# Tuning a nanobody against an HTH HARE-type domain

The target was an HTH HARE-type domain-containing protein from Actinomycetes, possibly just one domain of the full protein. The binder was a 126-residue nanobody, numbered here sequentially rather than by an antibody scheme.

Target sequence: MSAPDLNPNPDPNAAAAWMAARIEERGWLPQDLAVQHIAKHFGKDLTYTNESGNPAISRKVLAAFRQLTEGTVIWERGAKEWRRRPRDPAARQSD

Starting nanobody: EVQLVESGGGLVQPGGSLRLSCAASGRTDRIHQMAWFRQAPGQEREFVAGIALISGRILYADSVRGRFTNSRDNSKNTLYLQMNSLRAEDTAVYYCAAARRVILRETIRRSDMDYWGQGTLVTVSS

This is the structural model for those sequences.
């Protein structure tokens, strides 16, 4: 059982850091796994129910995550997951 | 503001070893990536090794994999590069670098780094 739902000071930056660490460790992060983990371990206030009736990660968490990882992660729409951005074969070492 | 200070460079024979250190100070709570780069005379600065500060994940350039070991102390303020089996082509100024972003790409580019040290010279020569 994670920290109780009684987290009076939810921290979007901590949730975003967890998302980044998960991708660092595993290479990918499914959205549904992320939203469940964030609600359970960081607080339900960092999630919401979207217009389709599905759990979603709050905009504050996603903004912190994008800022933390900008340009280095990709969203895979079909799999609904974030992944490490693949190596760019044309990248110059001096870039 | 973050300041990075490298040390440990010097002259060493081929096959020898050196250990570089990078001490970070200032607003180190704002950095999430550290890395070593090197620049040989007349060459572009190139990535050597990196460490993600959230997870501890370590990444190496192919040219140094198996010979260099990147690590940090528990305080997260000092980055080390243990360089073994040194070769003449490892001769370069080695720079410590840090970034505010977590670099999740499989490659770390010079343009990803926000802060740079002044460098420490490593010379590998007979």
């Amino acid at each position: 059982m994670s920290a109780p739902d009684l987290n009076p000071n939810p921290d979007p930056n901590a949730a975003a850091a967890w998302m980044a660490a998960r991708i660092e460790e595993r290479g990918w992060l499914p959205q549904d796994l992320a939203v469940q983990h964030i609600a359970k371990h960081f607080g339900k206030d960092l999630t919401y129910t979207n217009e389709s009736g599905n759990p979603a990660i709050s905009r504050k968490v996603l903004a912190a995550f994008r800022q933390l990882t900008e340009g280095t992660v990709i969203w895979e729409r079909g799999a609904k997951e974030w992944r490490r951005r693949p190596r760019d074969p044309a990248a110059r070492q001096s870039d | 503001e973050v300041q990075l200070v490298e040390s440990g460079g010097g002259l060493v024979q081929p096959g020898g070893s050196l250990r570089l250190s990078c001490a970070a100070s200032g607003r180190t709570d704002r950095i999430h990536q550290m890395a070593w780069f090197r620049q040989a005379p007349g060459q572009e600065r190139e990535f050597v090794a990196g460490i993600a500060l959230i997870s501890g994940r370590i990444l190496y350039a192919d040219s140094v994999r198996g010979r260099f070991t990147n690590s940090r102390d528990n305080s997260k303020n000092t980055l080390y590069l243990q360089m073994n089996s040194l070769r003449a082509e490892d001769t370069a100024v080695y720079y410590c670098a840090a970034a505010r972003r977590v670099i999740l790409r499989e490659t770390i580019r010079r343009s990803d780094m926000d802060y740079w040290g002044q460098g420490t010279l490593v010379t590998v020569s007979s």

The target's site spanned a helix face from A17 to E25, a helix end and loop from Q67 to T72, the strand residues V73 and R84, and a loop from R85 to D88, plus D95. Every structure and binding effect here was computed, and none was measured.

## Design 1: L104F

The starting nanobody, the first working design, had no reliable pose on the target, so its CDR3 residue L104 had no known partners. The L104F form was predicted to grip less tightly. Its placement was also uncertain, leaving the loss unexplained.

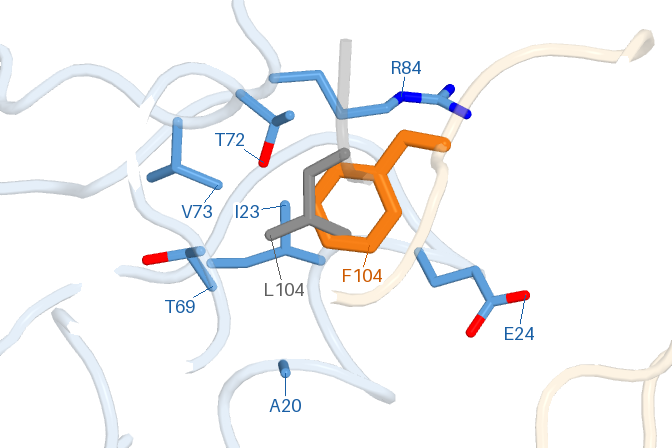
L104F near target I23, T69 and V73, with the old side chain in gray, the new one in orange and target residues in blue. Each close-up shows one of several predicted models, with close polar atoms joined by dashes; the discussion ignores those that don't recur across predictions.

## Design 2: S111N

CDR3's S111, likewise without known partners, became the larger polar asparagine. Predicted affinity was roughly maintained, and no clear pose emerged.

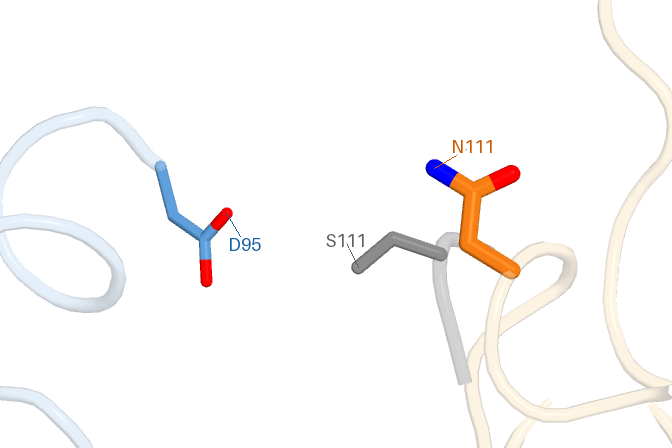
S111N with target D95.

## Design 3: R101H

Histidine replaced the long, positive R101 in CDR3. Against the working design, this variant ranked lower for predicted binding. Neither version had dependable contacts to explain why.

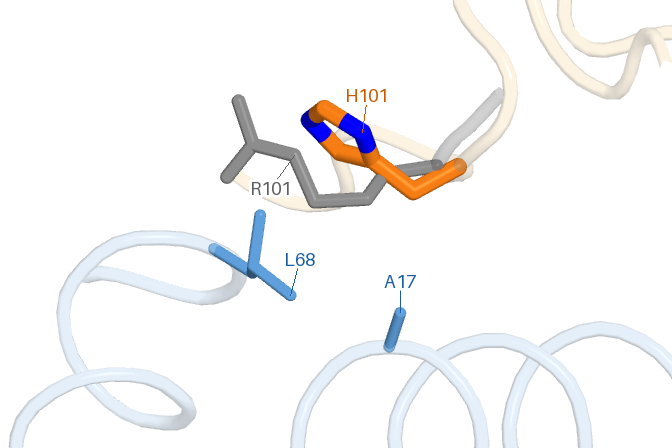
R101H with target A17 and L68, the old binder overlaid on the new pose.

## Design 4: H32I

In CDR1, H32 gave up its polar ring for a branched hydrocarbon. The computed effect was unfavorable, with the pose still unresolved.

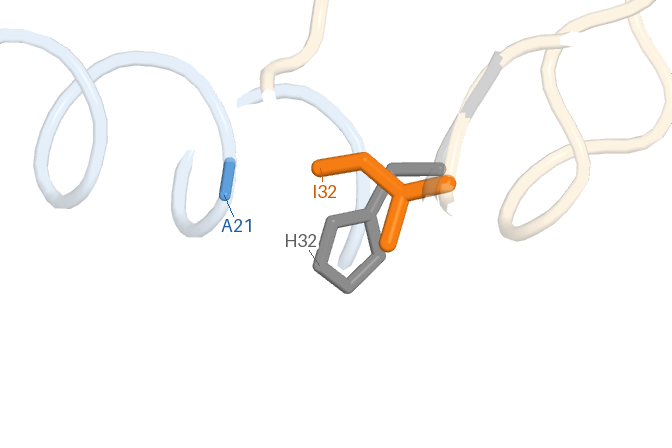
H32I with target A21, the old binder overlaid on the new pose.

## Design 5: T107L

CDR3's small, polar T107 became a greasy leucine. This form was predicted to grip about as tightly, and its position remained unclear.

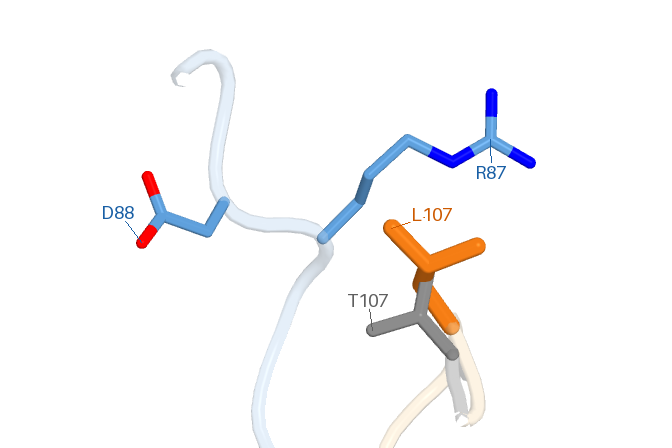
T107L with target R87 and D88.

## Design 6: R101N

This time the binder's R101 became a short, neutral asparagine. Predicted affinity worsened, again without a settled pose. Together with R101H, this suggested that arginine's reach or charge mattered.

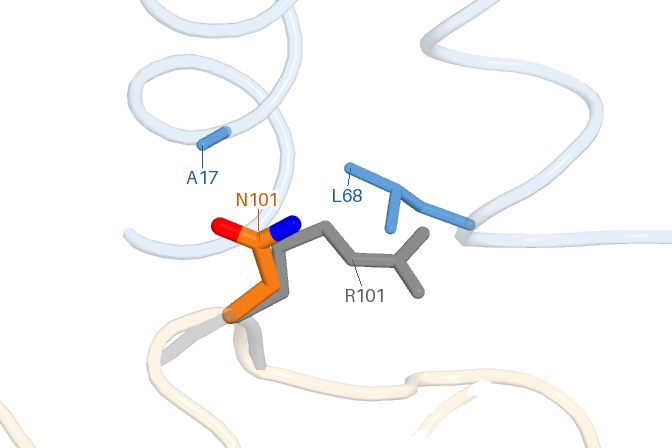
R101N with target A17 and L68, the old binder overlaid on the new pose.

## Design 7: R57K

In CDR2, R57K kept the positive charge but swapped a broad guanidinium group for an amine. The variant ranked below the working design for predicted binding, with no trustworthy contacts to interpret.

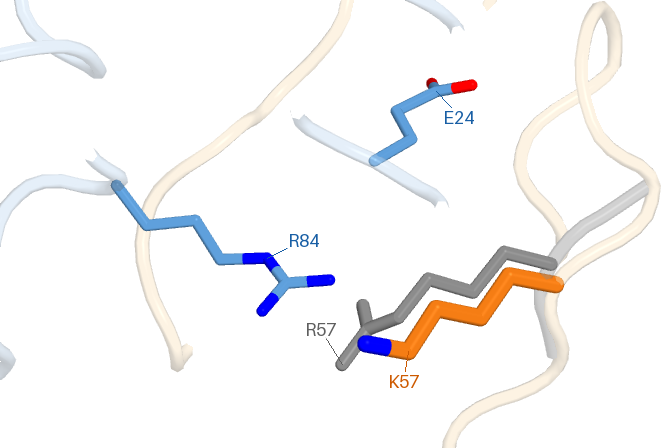
R57K with target E24 and R84.

## Design 8: L104E

The binder's hydrophobic L104 became a negatively charged glutamate. The modelled effect was unfavorable. The pose stayed uncertain, though both substitutions now hinted at a preference for leucine.

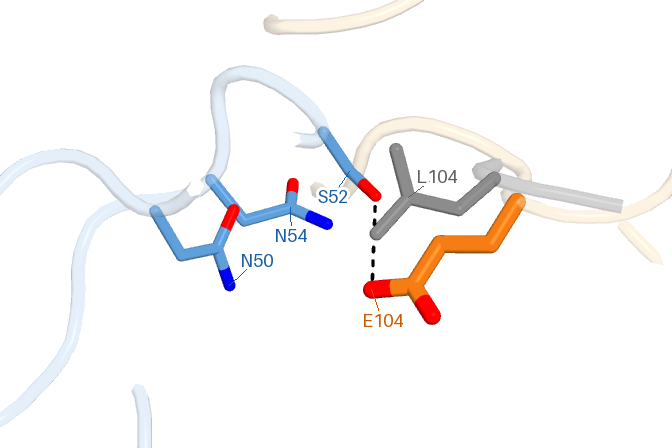
L104E with target N50, S52 and N54, the old binder overlaid on the new pose.

## Design 9: R110Y

CDR3's R110 traded its charge for an aromatic ring. The predicted grip was about as tight as before, and the nanobody still lacked a definite placement.

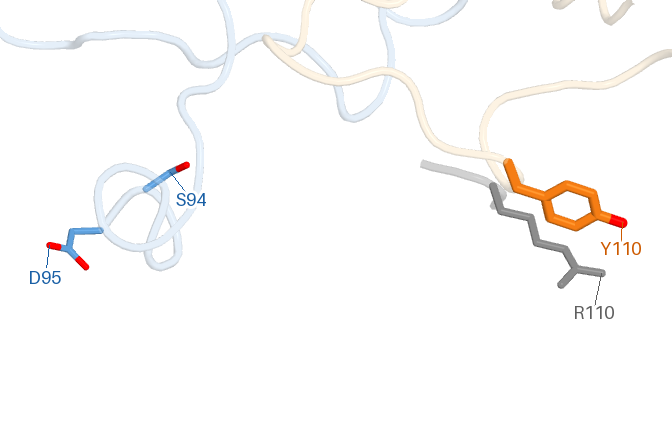
R110Y with target S94 and D95.

## Design 10: S55T

CDR2's S55, with no established partners, gained a methyl group while keeping its hydroxyl. Predicted affinity improved greatly, and S55T became the working design.

A credible pose now appeared. T55 nestled against target A21, E24 and E25 and hydrogen-bonded to E24. Threonine probably suited this helix face because it offered both a polar group for the glutamate and extra carbon surface for packing.

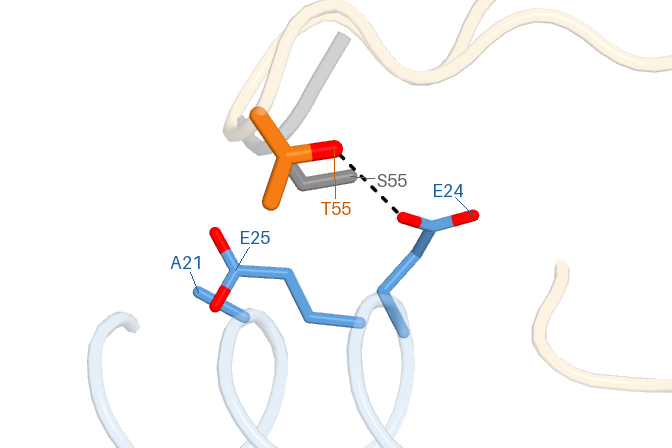
S55T with target A21, E24 and E25.

## Design 11: R105D

CDR3's R105 lay against target T72 and R85, hydrogen-bonded to the G71 backbone and paired its own backbone with that of T72. With aspartate there, the variant ranked far below the working design for predicted binding.

The pose became unreliable. A short acid cannot replace arginine as a donor to a backbone carbonyl, which may have unsettled the loop.

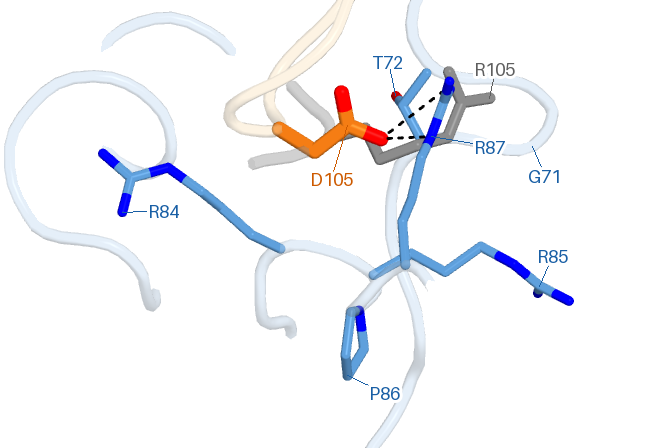
R105D with target G71, T72 and R84 through R87.

## Design 12: R57K

R57K was tried again, now with T55 present. The binder's R57 had rested on target E24 and formed a salt bridge with it, despite the like charge of target R84 nearby. The computed effect was unfavorable.

K57 still touched E24 and sat near R84, but the salt bridge was gone, as was the contact between binder A52 and E24. Arginine's reach and shape apparently mattered beyond its charge.

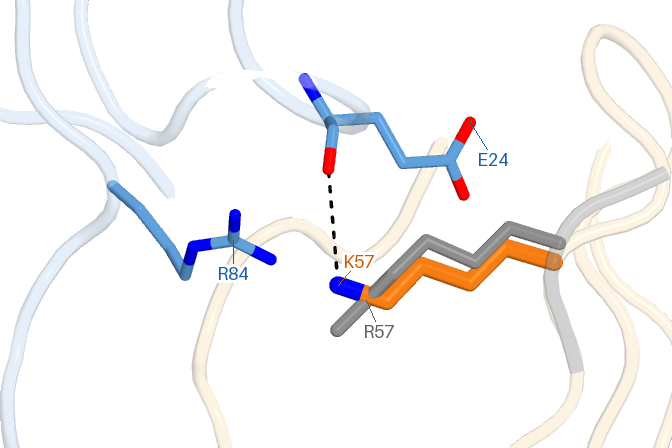
R57K with target E24 and R84.

## Design 13: R105K

Lysine kept the charge of binder R105, the residue bonded to the target's G71 and T72 backbone. This form was predicted to grip far less tightly.

No dependable pose survived. Since both lysine and aspartate fared badly, the likely requirement was the flat, hydrogen-bonding guanidinium group itself.

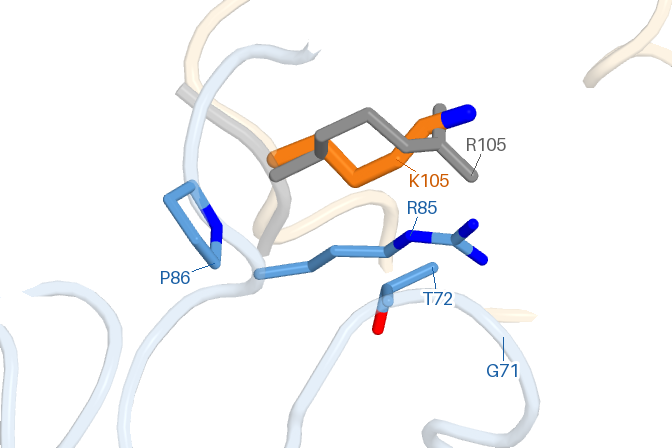
R105K with target G71, T72, R85 and P86.

## Design 14: R110A

The binder's R110, which made no lasting contact with the target, was trimmed to alanine. Predicted affinity improved, and R110A joined the working design.

A110 made no lasting contact either. Elsewhere, binder I54 gained packing on target A17, while binder R105 came close to the like charge of target R85. The benefit was probably indirect. Tyrosine had also removed the charge without helping, albeit before T55, so small size may have counted.

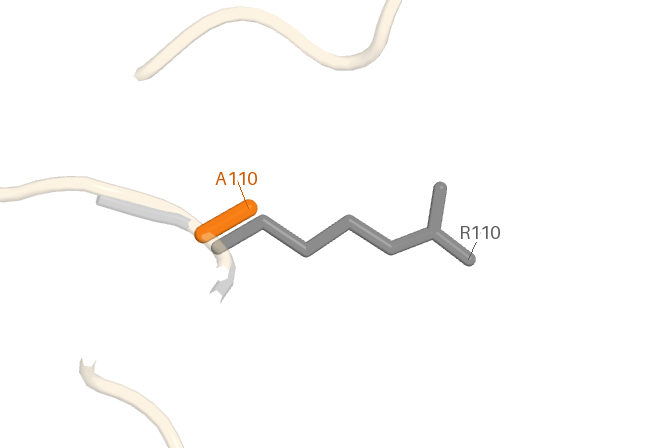
R110A, with no target residue close enough to draw.

## Design 15: T107E

The binder's T107 only grazed target R87 and Q93. With glutamate there, the variant ranked above the working design for predicted binding, and the mutation was carried forward.

E107 packed against R87 and formed a salt bridge with it, while binder R57 gained a hydrogen bond to the target's E24 backbone. Charge pairing plausibly explained the gain, as the uncharged leucine had made little difference in the starting nanobody.

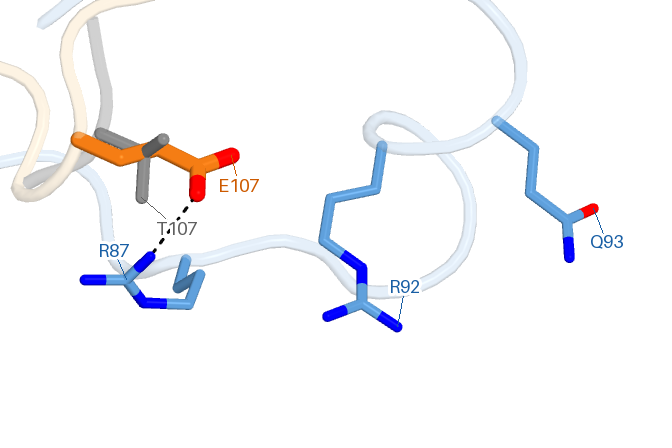
T107E with target R87, R92 and Q93.

## Design 16: L104F

L104F returned on the updated working design. Here L104 sat among target A20, I23, E24, T69, T72 and V73, with its backbone hydrogen-bonded to T72 and R84. The modelled effect was strongly unfavorable.

The pose was no longer credible. This largely hydrophobic pocket seemed sized for leucine: a rigid ring probably crowded it, and the earlier glutamate would have meant burying a charge.

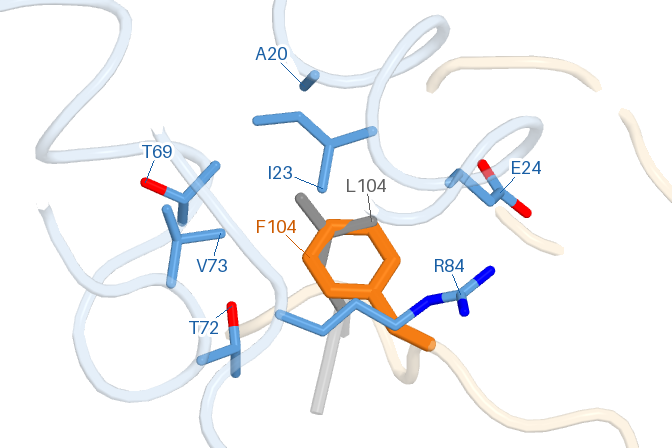
L104F with target A20, I23, E24, T69, T72, V73 and R84.

## Design 17: R105D

R105D was also revisited. Binder R105 still bonded to the target's G71 and T72 backbone, but now sat close to the positive R85. The aspartate form was predicted to grip far less tightly.

D105 touched T72 and R85 but lost the hydrogen bonds to G71 and T72. Binder E106 gained contact with target R87, yet binder A52 and V102 lost their packing on target E24 and A20, respectively, and L104 lost its backbone bond to R84. Relieving the repulsion apparently could not repay the loss of arginine's anchoring.

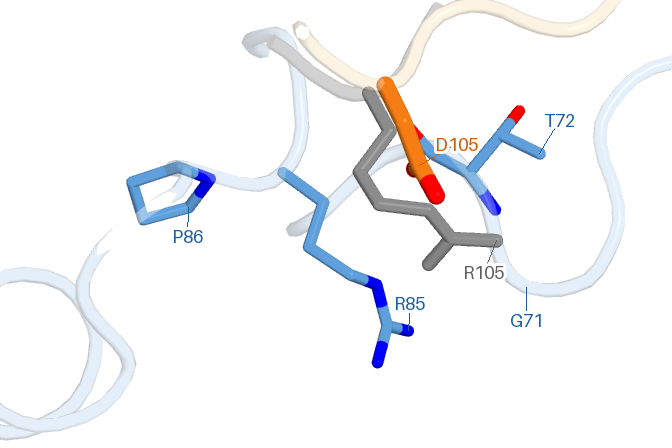
R105D with target G71, T72, R85 and P86.

## Design 18: E106S

CDR3's E106 leaned on target R84 and P86 and paired backbones with R85. Shortening it to serine worsened predicted affinity.

S106 kept the backbone pairing and added a hydrogen bond to the R85 backbone, but lost the packing. Glutamate's length, and perhaps its charge beside an arginine-rich stretch, seemed worth more than the extra bond.

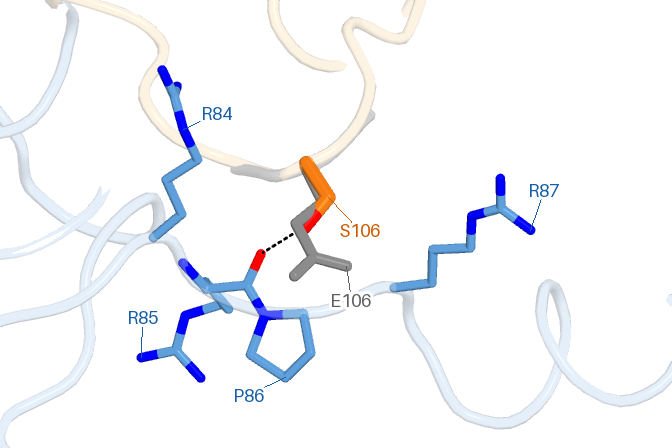
E106S with target R84, R85, P86 and R87.

## What this target wants

The best design was design 15, carrying S55T, R110A and T107E. Its predicted binding was far better than the starting nanobody's, and its interface was modelled with confidence.

Final nanobody: EVQLVESGGGLVQPGGSLRLSCAASGRTDRIHQMAWFRQAPGQEREFVAGIALITGRILYADSVRGRFTNSRDNSKNTLYLQMNSLRAEDTAVYYCAAARRVILREEIRASDMDYWGQGTLVTVSS

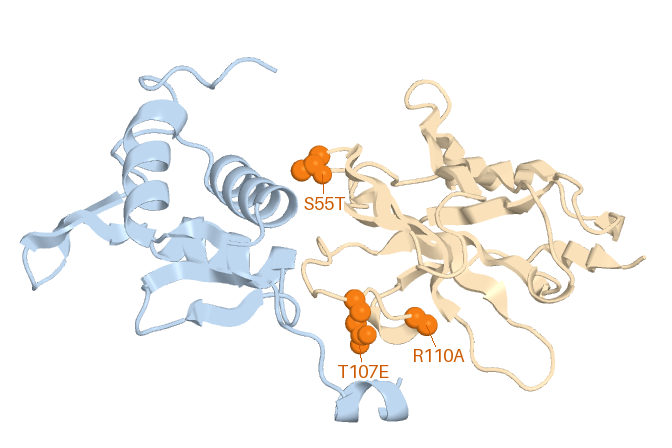
The final complex, with the target pale blue, the binder pale orange and the mutated side chains as orange spheres.

On the target's A17 to E25 helix, the predictions favored a CDR2 built around target E24, with threonine at binder position 55 for packing and hydrogen bonding, and arginine at 57 for a salt bridge.

In CDR3, they favored leucine at 104 to fill the hydrophobic pocket and arginine at 105 to hold the target's G71 backbone. Glutamates at 106 and 107 suited the target's R84 to R87 stretch, the first packing and the second pairing with R87. Binder H32 and R101, both touching target L68 in the final model, were best left alone, though they were tested only while the pose was uncertain. Away from the contacts, alanine was preferred at 110.

The predictions argued against a ring or a charge at binder position 104, an acid at 105, a short side chain at 106, and lysine as a stand-in for arginine at 57 or 105.